# A nanobody against a single-stranded DNA-binding protein

The surface covered by this nanobody was a patch of β-strands and adjoining loops on a single-stranded DNA-binding protein from Azonexaceae. Nothing here was measured: the structures were computed, and each verdict reflects a prediction about the interface.

Target sequence: MLKVSVETEVIDLKTGISAKTGKPYNIREQEAWMYGYGRDGQPQKHPQKIKLTLDDEQEKGYPVGQYILDPASIYVDRFGQVAIRARLRVPAAAVPAQPKAA

Starting nanobody (VHH): EVQLQASGGGFVQPGGSLRLSCAASGYTVRRKNMGWFRQAPGKEREFVSAILNIGGDETYYADSVKGRFTISRDNSKNTVYLQMNSLRAEDTATYYCAPYRYYPDDDDDYYYYYWGQGTQVTVSS

Folding the sequences together gives this model.
């Protein structure tokens, strides 16, 4: 499971017209921090910043909190290639919380 | 279930006008990005117009229809409109409405469009 921390509810709005296609766009982006793995398969010590592009059906961004990368983030594109659009899911209740002195 | 029903098409002479309606059910058009598209026989479906929620409604048009077509919405009726004036033969197509979803950083849109039945517009003498 890839852990993702959302630490701000700020939503960046990007608007314009694509020079590539001439189509207008209005997208919402939210910053998050992903705990990844190195090439050796070991967890990385520090999270890295990622940019979440919110779906239109998602009326609000993600609240501040701890998430995992949703498997639905991974799909097969029209060329038959594996592609990723990051989506977050709240961890299942059966997954232990960080059992720390809290 | 999402349904987007385009209507208001018909036969019209060049220079005439038509108003298309897109009534939505199971989908609220308020504050959503919505678009009109068209497809002529033997051609790919193409972008016509969009209304985007950018702190208020902003409207966009393909160059071929700019100045002649006007997109609008009526949130109380959950409906999007396309007013088409000064119609030309090249505007002949089936017209469709859909949620407008375009991510410019992708090489391809991965969205579904919820395509309903289109409405036929025929412009001919």
């Amino acid at each position: 499971m890839l852990k993702v921390s959302v630490e701000t509810e700020v939503i960046d709005l990007k608007t314009g017209i694509s020079a590539k296609t001439g189509k207008p766009y209005n997208i919402r982006e939210q910053e998050a921090w992903m705990y990844g793995y190195g090439r050796d398969g070991q967890p990385q010590k520090h999270p890295q910043k990622i940019k979440l592009t919110l779906d239109d059906e998602q009326e609000k961004g993600y609240p501040v909190g701890q998430y995992i990368l949703d498997p639905a983030s991974i799909y097969v594109d029209r060329f038959g290639q594996v592609a990723i659009r990051a989506r977050l899911r709240v961890p299942a209740a059966a997954v232990p919380a960080q059992p720390k002195a809290a | 279930e999402v349904q987007l029903q385009a209507s208001g098409g018909g036969f019209v002479q060049p220079g005439g006008s038509l108003r298309l309606s897109c009534a939505a059910s199971g989908y609220t058009v308020r504050r959503k990005n919505m678009g009109w598209f068209r497809q002529a026989p033997g051609k790919e479906r193409e972008f016509v117009s969009a209304i985007l929620n950018i702190g208020g409604d902003e409207t966009y048009y393909a160059d071929s229809v700019k100045g002649r077509f006007t997109i609008s919405r009526d949130n109380s009726k959950n409906t999007v409109y396309l007013q088409m004036n000064s119609l030309r033969a090249e505007d002949t197509a089936t017209y469709y409405c859909a949620p407008y979803r375009y991510y410019p950083d992708d090489d391809d849109d991965y969205y579904y469009y919820y395509w309903g039945q289109g409405t036929q517009v025929t412009v001919s003498s």

Residues are numbered sequentially along each chain, without an antibody numbering scheme. At the start, the binder's CDR2 and nearby framework lay over target P24, Y25 and N26, while CDR3 reached from target S18 across I27 and T53 to R78 and R85. Each step mutated the binder and was compared with the baseline, the best design up to that point.

## Step 1: L52N

L52 in CDR2 rested against target P24, Y25 and N26. Changing it to asparagine was predicted to diminish binding sharply. The complex could not be modelled reliably, but a polar amide was probably a poor substitute for leucine against the proline and tyrosine rings.

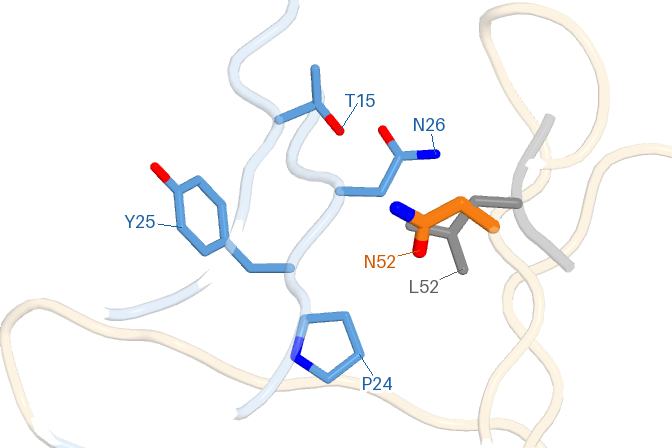
L52N near target P24, Y25 and N26, with the old side chain gray, the new one orange and target residues blue. Throughout, dashed lines are the polar contacts of just the one model drawn; only those that persist from model to model count as bonds in the text.

## Step 2: P104L

P104 in CDR3 contacted target Y25 and I27. The leucine variant was expected to be a much weaker binder, and it yielded no trustworthy binding geometry. Since both residues are nonpolar, proline's compact shape or its restraint on the backbone may have been what mattered.

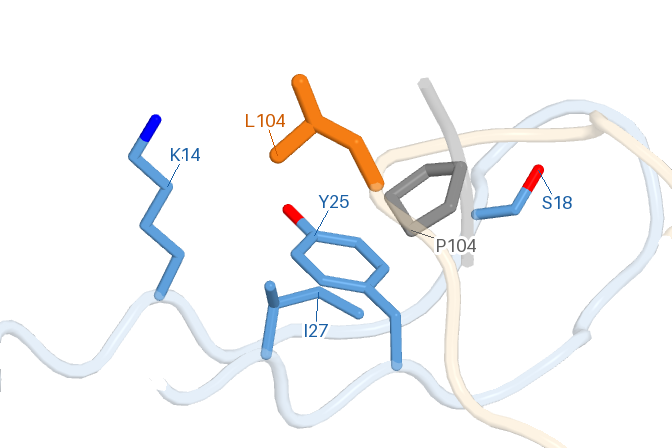
P104L with target Y25 and I27.

## Step 3: D106Y

D106 in CDR3 formed a salt bridge with target R85. Tyrosine here was predicted to boost binding. It lay against the same arginine, whose flat, charged end can pair well with an aromatic ring and may have gained more from that than from an ion pair. D106Y entered the baseline.

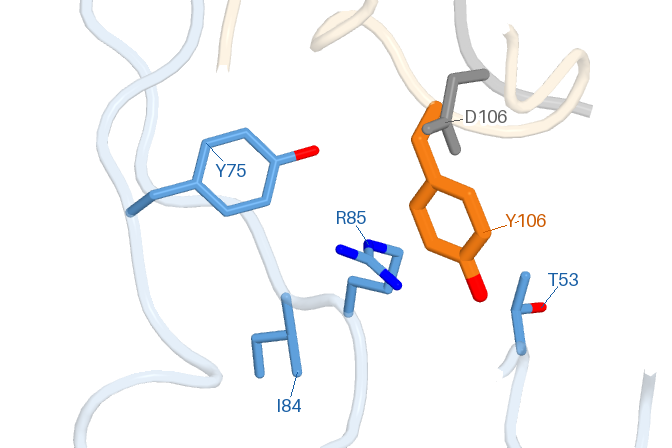
D106Y beside target I84 and R85.

## Step 4: I54V/Y111D

I54 in CDR2 touched target T15 and N26, whereas Y111 in CDR3 had no persistent partner. The double mutation was predicted to be neutral and was not kept. Valine preserved isoleucine's contacts and D111 found none that lasted, consistent with an interface that had hardly changed.

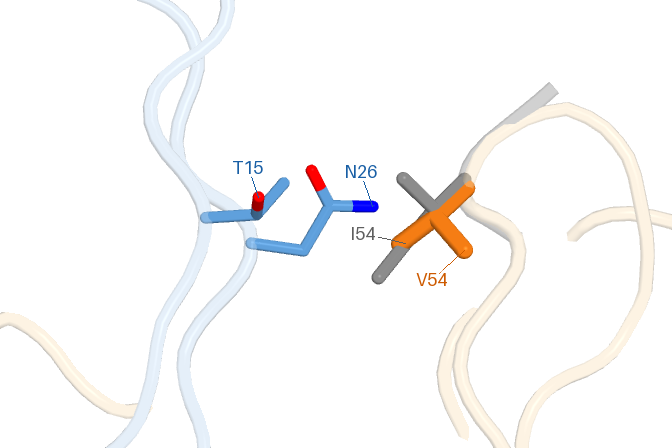
I54V with target T15 and N26.

## Step 5: N33D

N33 in CDR1 only grazed target N26 and D56. Aspartate was expected to leave affinity about the same, so the baseline stood. D33 hydrogen-bonded to target N26 and binder R101 gained a salt bridge with target D56, but binder L52 lost touch with target Y25. These changes may have offset one another.

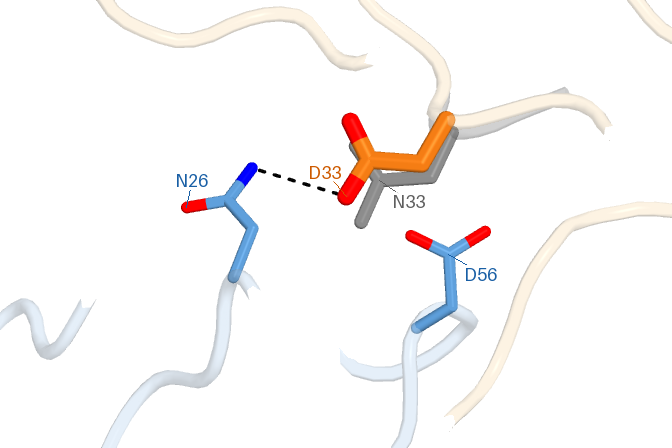
N33D near target N26 and D56.

## Step 6: L52W/Y106W

L52 covered target P24, Y25 and N26, and Y106 leaned on target R85. Tryptophan at both positions was strongly disfavored by the calculation, which gave no dependable arrangement of the two proteins. The large indole may have overcrowded either site; their effects could not be separated.

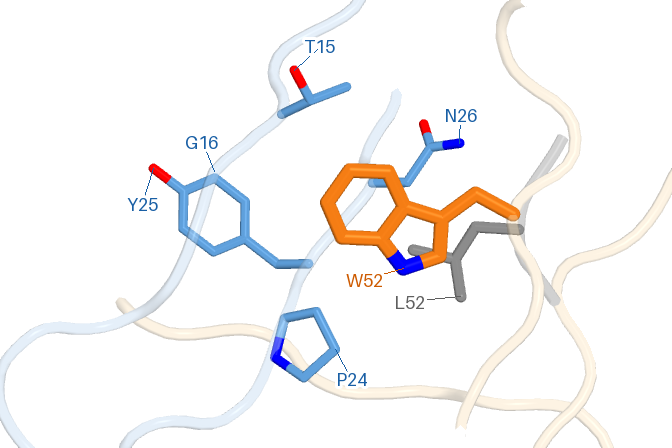
L52W with target P24, Y25 and N26.

## Step 7: Y103H

Y103 in CDR3 contacted target I27, T53 and R85 and hydrogen-bonded to the backbone of target D56. Histidine was expected to enhance affinity, and Y103H joined the baseline.

H103 stayed against target I27 and T53 and formed a hydrogen bond with E29. In CDR1, binder K32 reached target D56 and N33 engaged target N26, although binder L52 and P104 lost contact with target Y25 and I27, respectively. A smaller ring with polar nitrogens seemed to suit this partly nonpolar, partly polar strand surface.

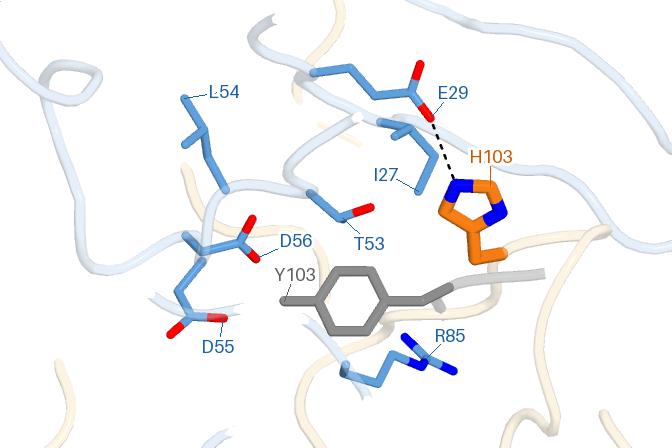
Y103H among target I27, E29, T53 and D56.

## Step 8: Y100H

Y100 in CDR3 lay against target P24 and hydrogen-bonded to its backbone. The calculation showed no clear preference between histidine and tyrosine, and Y100 stayed. H100 reproduced both interactions, suggesting that either hydrogen-bonding ring could serve. New contacts elsewhere, including those of binder D108 with target Y75 and R85, brought no evident advantage.

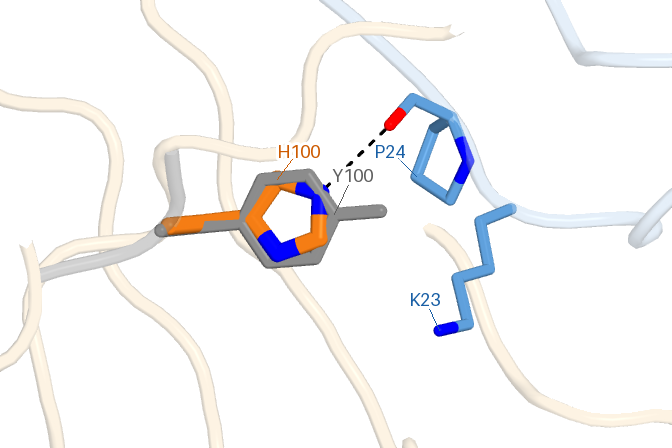
Y100H beside target K23 and P24.

## Step 9: A50L

A50 in CDR2 sat at the edge of contact with target P24. Enlarging it to leucine was predicted to be deleterious. L50 reached the proline and binder Y102 gained target Y25, but framework residue F47 lost its own contact with P24. The added bulk apparently displaced an existing partner.

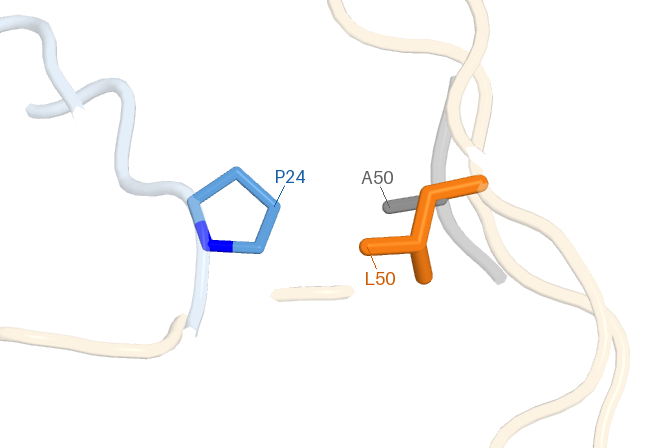
A50L next to target P24.

## Step 10: I54N

I54 rested on target T15 and N26. With asparagine there, predicted binding was essentially unchanged, and the mutation was dropped. N54 traded those contacts for a hydrogen bond to T15, plausibly an even exchange beside polar target side chains.

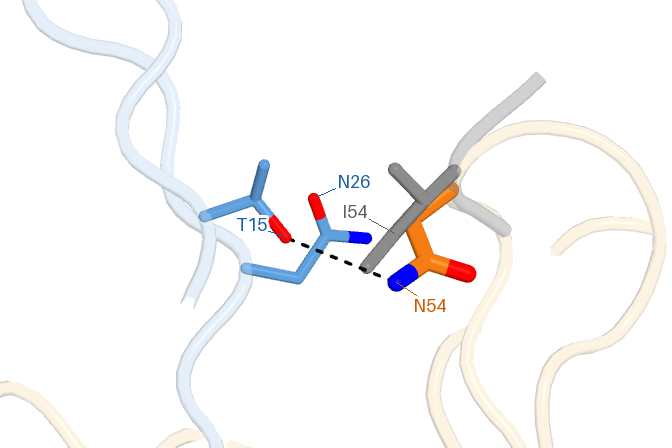
I54N with target T15 and N26.

## Step 11: I54T/Y102L

I54 touched target T15 and N26, while Y102 in CDR3 spanned target S18, T21 and K23 and hydrogen-bonded to T21. Together, the mutations were expected to reduce affinity.

T54 kept isoleucine's contacts, but L102 retained only K23. Binder H103 also lost its bond to target E29, while binder Y27 and R101 gained interactions with target D56. Given the earlier tolerance at position 54, losing tyrosine's ring and hydroxyl was the likelier cause, though it was not tested alone.

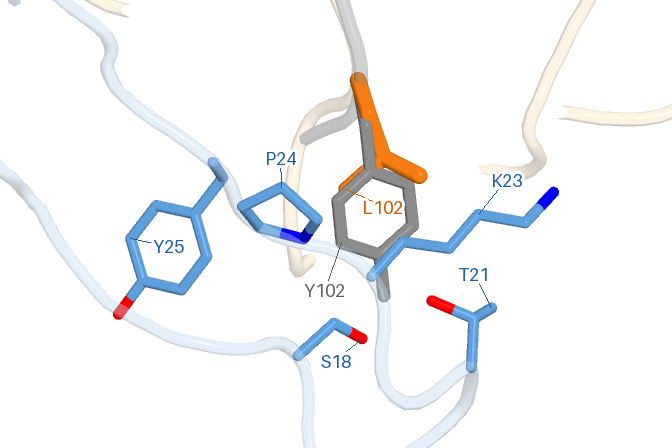
Y102L facing target S18, T21 and K23.

## Step 12: Y27F/D107N

Binder Y27 in CDR1 contacted target E57, and D107 in CDR3 brushed target R78 and R85. This pair of mutations was predicted to diminish binding. Neither new residue held a lasting contact, and binder N33 lay less closely against target N26. Removing a hydroxyl near a glutamate or a negative charge near arginines could each have been responsible.

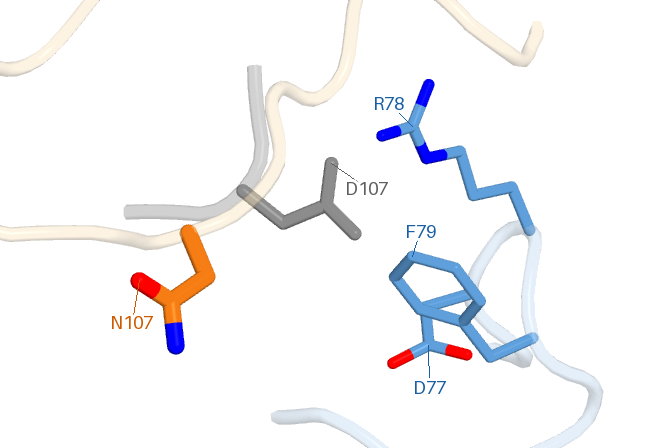
D107N near target D77, R78 and F79.

## Step 13: H103F

H103 lay on target I27 and T53 and hydrogen-bonded to E29. Phenylalanine was disfavored by the calculation. F103 touched target I27, T53 and R85, much as tyrosine had, but could not form the hydrogen bond, and binder K32 lost target D56. Both six-membered rings thus fell behind histidine, pointing to its size, its polarity or both.

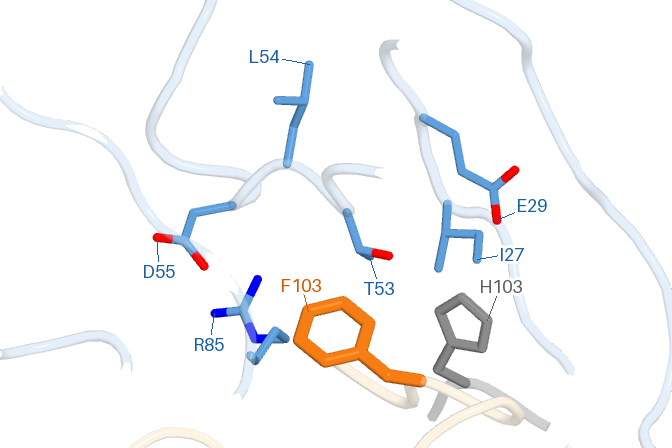
H103F among target I27, E29, T53 and R85.

## Step 14: Y106F

Y106 lay against target R85. Removing its hydroxyl was predicted to be neutral, and tyrosine was retained. F106 made the same contact, supporting the idea that the ring accounted for the gain in step 3.

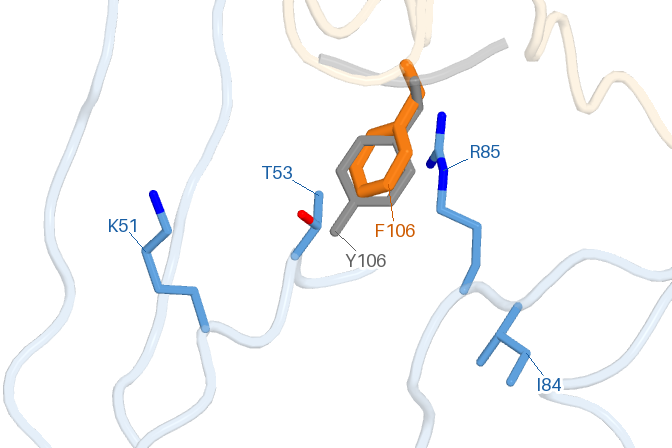
Y106F beside target I84 and R85.

## Step 15: R101K/H103F

R101 in CDR3 formed a salt bridge with target E57, and H103 engaged target I27, T53 and E29. The double mutant was expected to be a weaker binder. K101 kept the salt bridge, but F103 again lacked the bond to E29, and binder K32 and N33 lost target D56 and N26. H103F had been unfavorable alone, so the result said little about lysine.

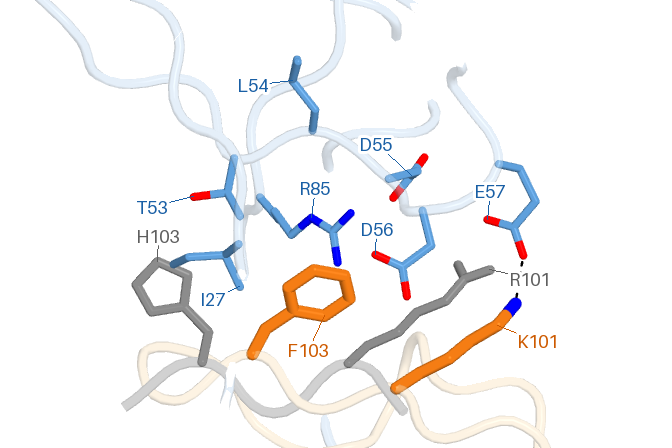
R101K and H103F with target I27, T53, D56 and E57.

## Step 16: L52H/Y113I

L52 now contacted target P24 and N26, while Y113 in CDR3 had no regular partner. The combination was predicted to be deleterious.

H52 touched target P24, Y25 and N26, and I113 remained unengaged. Despite some new contacts in CDR3, binder N53 lost its backbone hydrogen bond to target N26, and I54 lost target T15. Histidine may have shifted CDR2 out of position, although an indirect effect of Y113I could not be excluded.

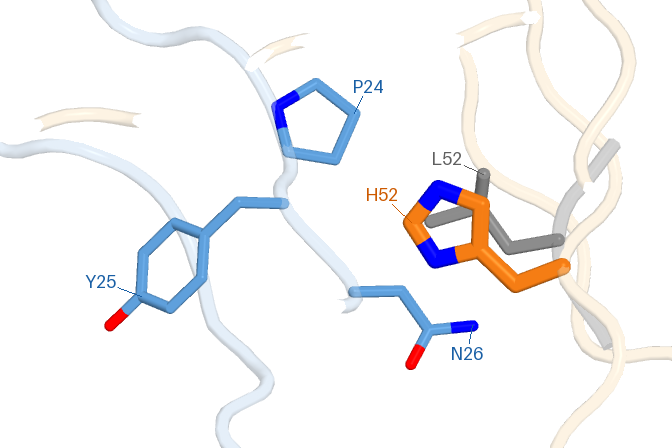
L52H with target P24, Y25 and N26.

## Step 17: D109P/Y111D

In CDR3, D109 made no sustained contact, and Y111 by this stage hydrogen-bonded to target D55. The two mutations were predicted to be beneficial, and both passed into the baseline.

P109 settled against target Y75, and D111 formed a salt bridge with target R85. Binder D108 engaged those same residues, and R101 paired with target D56. Binder H103 lost its bond to target E29, so that particular bond appeared dispensable. Proline may have stiffened the loop and presented its acidic residues to the arginine. Y111D had been part of a neutral pair on an earlier baseline, but neither mutation was tested alone here.

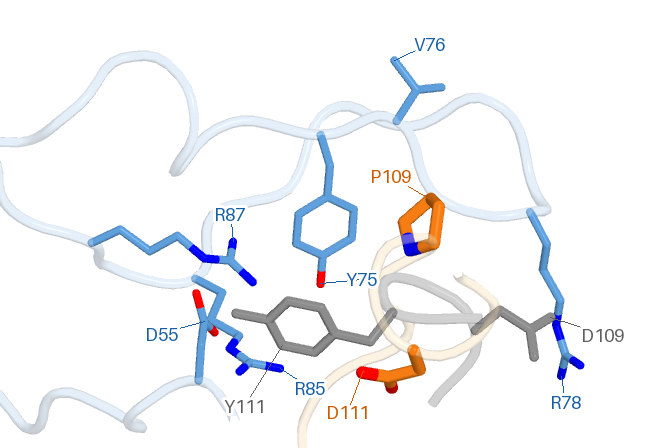
D109P and Y111D near target D55, Y75 and R85.

## Step 18: Y110F

Y110 in CDR3 contacted target D55 and E57 and hydrogen-bonded to E57. Phenylalanine was expected to reduce affinity. F110 left the acidic pair and only skimmed target R87, and binder Y114 also lost its hydrogen bond to target E57. Unlike the hydroxyl at position 106, this one seemed to anchor its part of the loop.

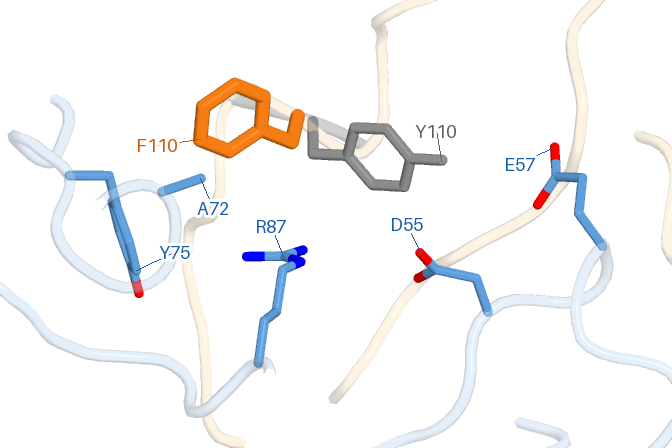
Y110F with target D55, E57 and R87.

## Step 19: L52I

L52 touched target P24 and N26. Its isomer isoleucine was predicted to diminish binding. I52 kept only N26, and binder N33 lost its hydrogen bonds and other contact with that residue, while P104 regained target I27. With hydrophobicity nearly unchanged, the site appeared sensitive to shape.

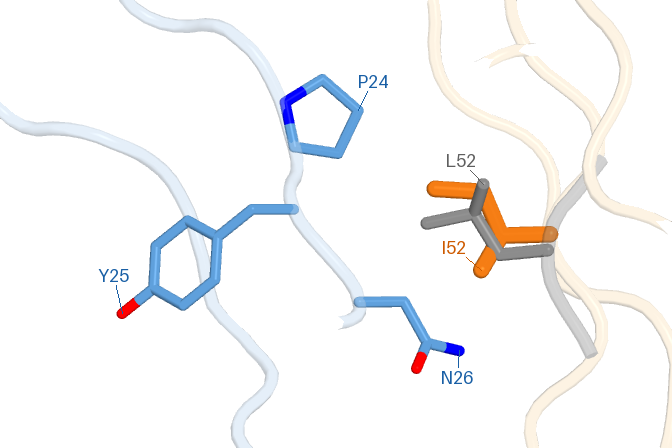
L52I beside target P24, Y25 and N26.

## The resulting design

The best design carried Y103H/D106Y/D109P/Y111D, all in CDR3. It was expected to be a much stronger binder than the starting nanobody, although confidence in its modelled interface was only moderate.

Final sequence: EVQLQASGGGFVQPGGSLRLSCAASGYTVRRKNMGWFRQAPGKEREFVSAILNIGGDETYYADSVKGRFTISRDNSKNTVYLQMNSLRAEDTATYYCAPYRYHPDYDDPYDYYYWGQGTQVTVSS

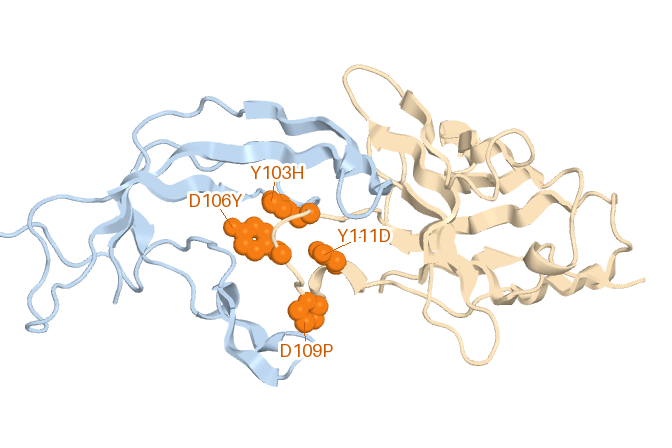
The final complex, with the target pale blue, the binder pale orange and side chains that differ from the start shown as orange spheres.

## What the target wants from a binder

Around target P24 to N26, the predictions favored a close fit: leucine at binder position 52, proline at 104, a small residue at 50 beside F47, and a hydrogen-bonding ring at 100. Position 54 tolerated both nonpolar and polar side chains. Tyrosine at 102 appeared to suit target S18, T21 and K23, and the small polar ring of histidine at 103 was preferred over target I27 and T53.

Near target Y75, R78, R85 and R87, the calculations favored tyrosine or phenylalanine at binder position 106 and the combination of P109 and D111, alongside the acidic D107 and D108. The target's acidic stretch from D55 to E57 was best met by a positive charge at binder position 101 and by tyrosine hydroxyls, most clearly that of Y110.

The predictions argued against replacing binder L52 or P104, adding bulk at 50, placing a six-membered ring at 103, and removing polar groups that faced the target's charged residues.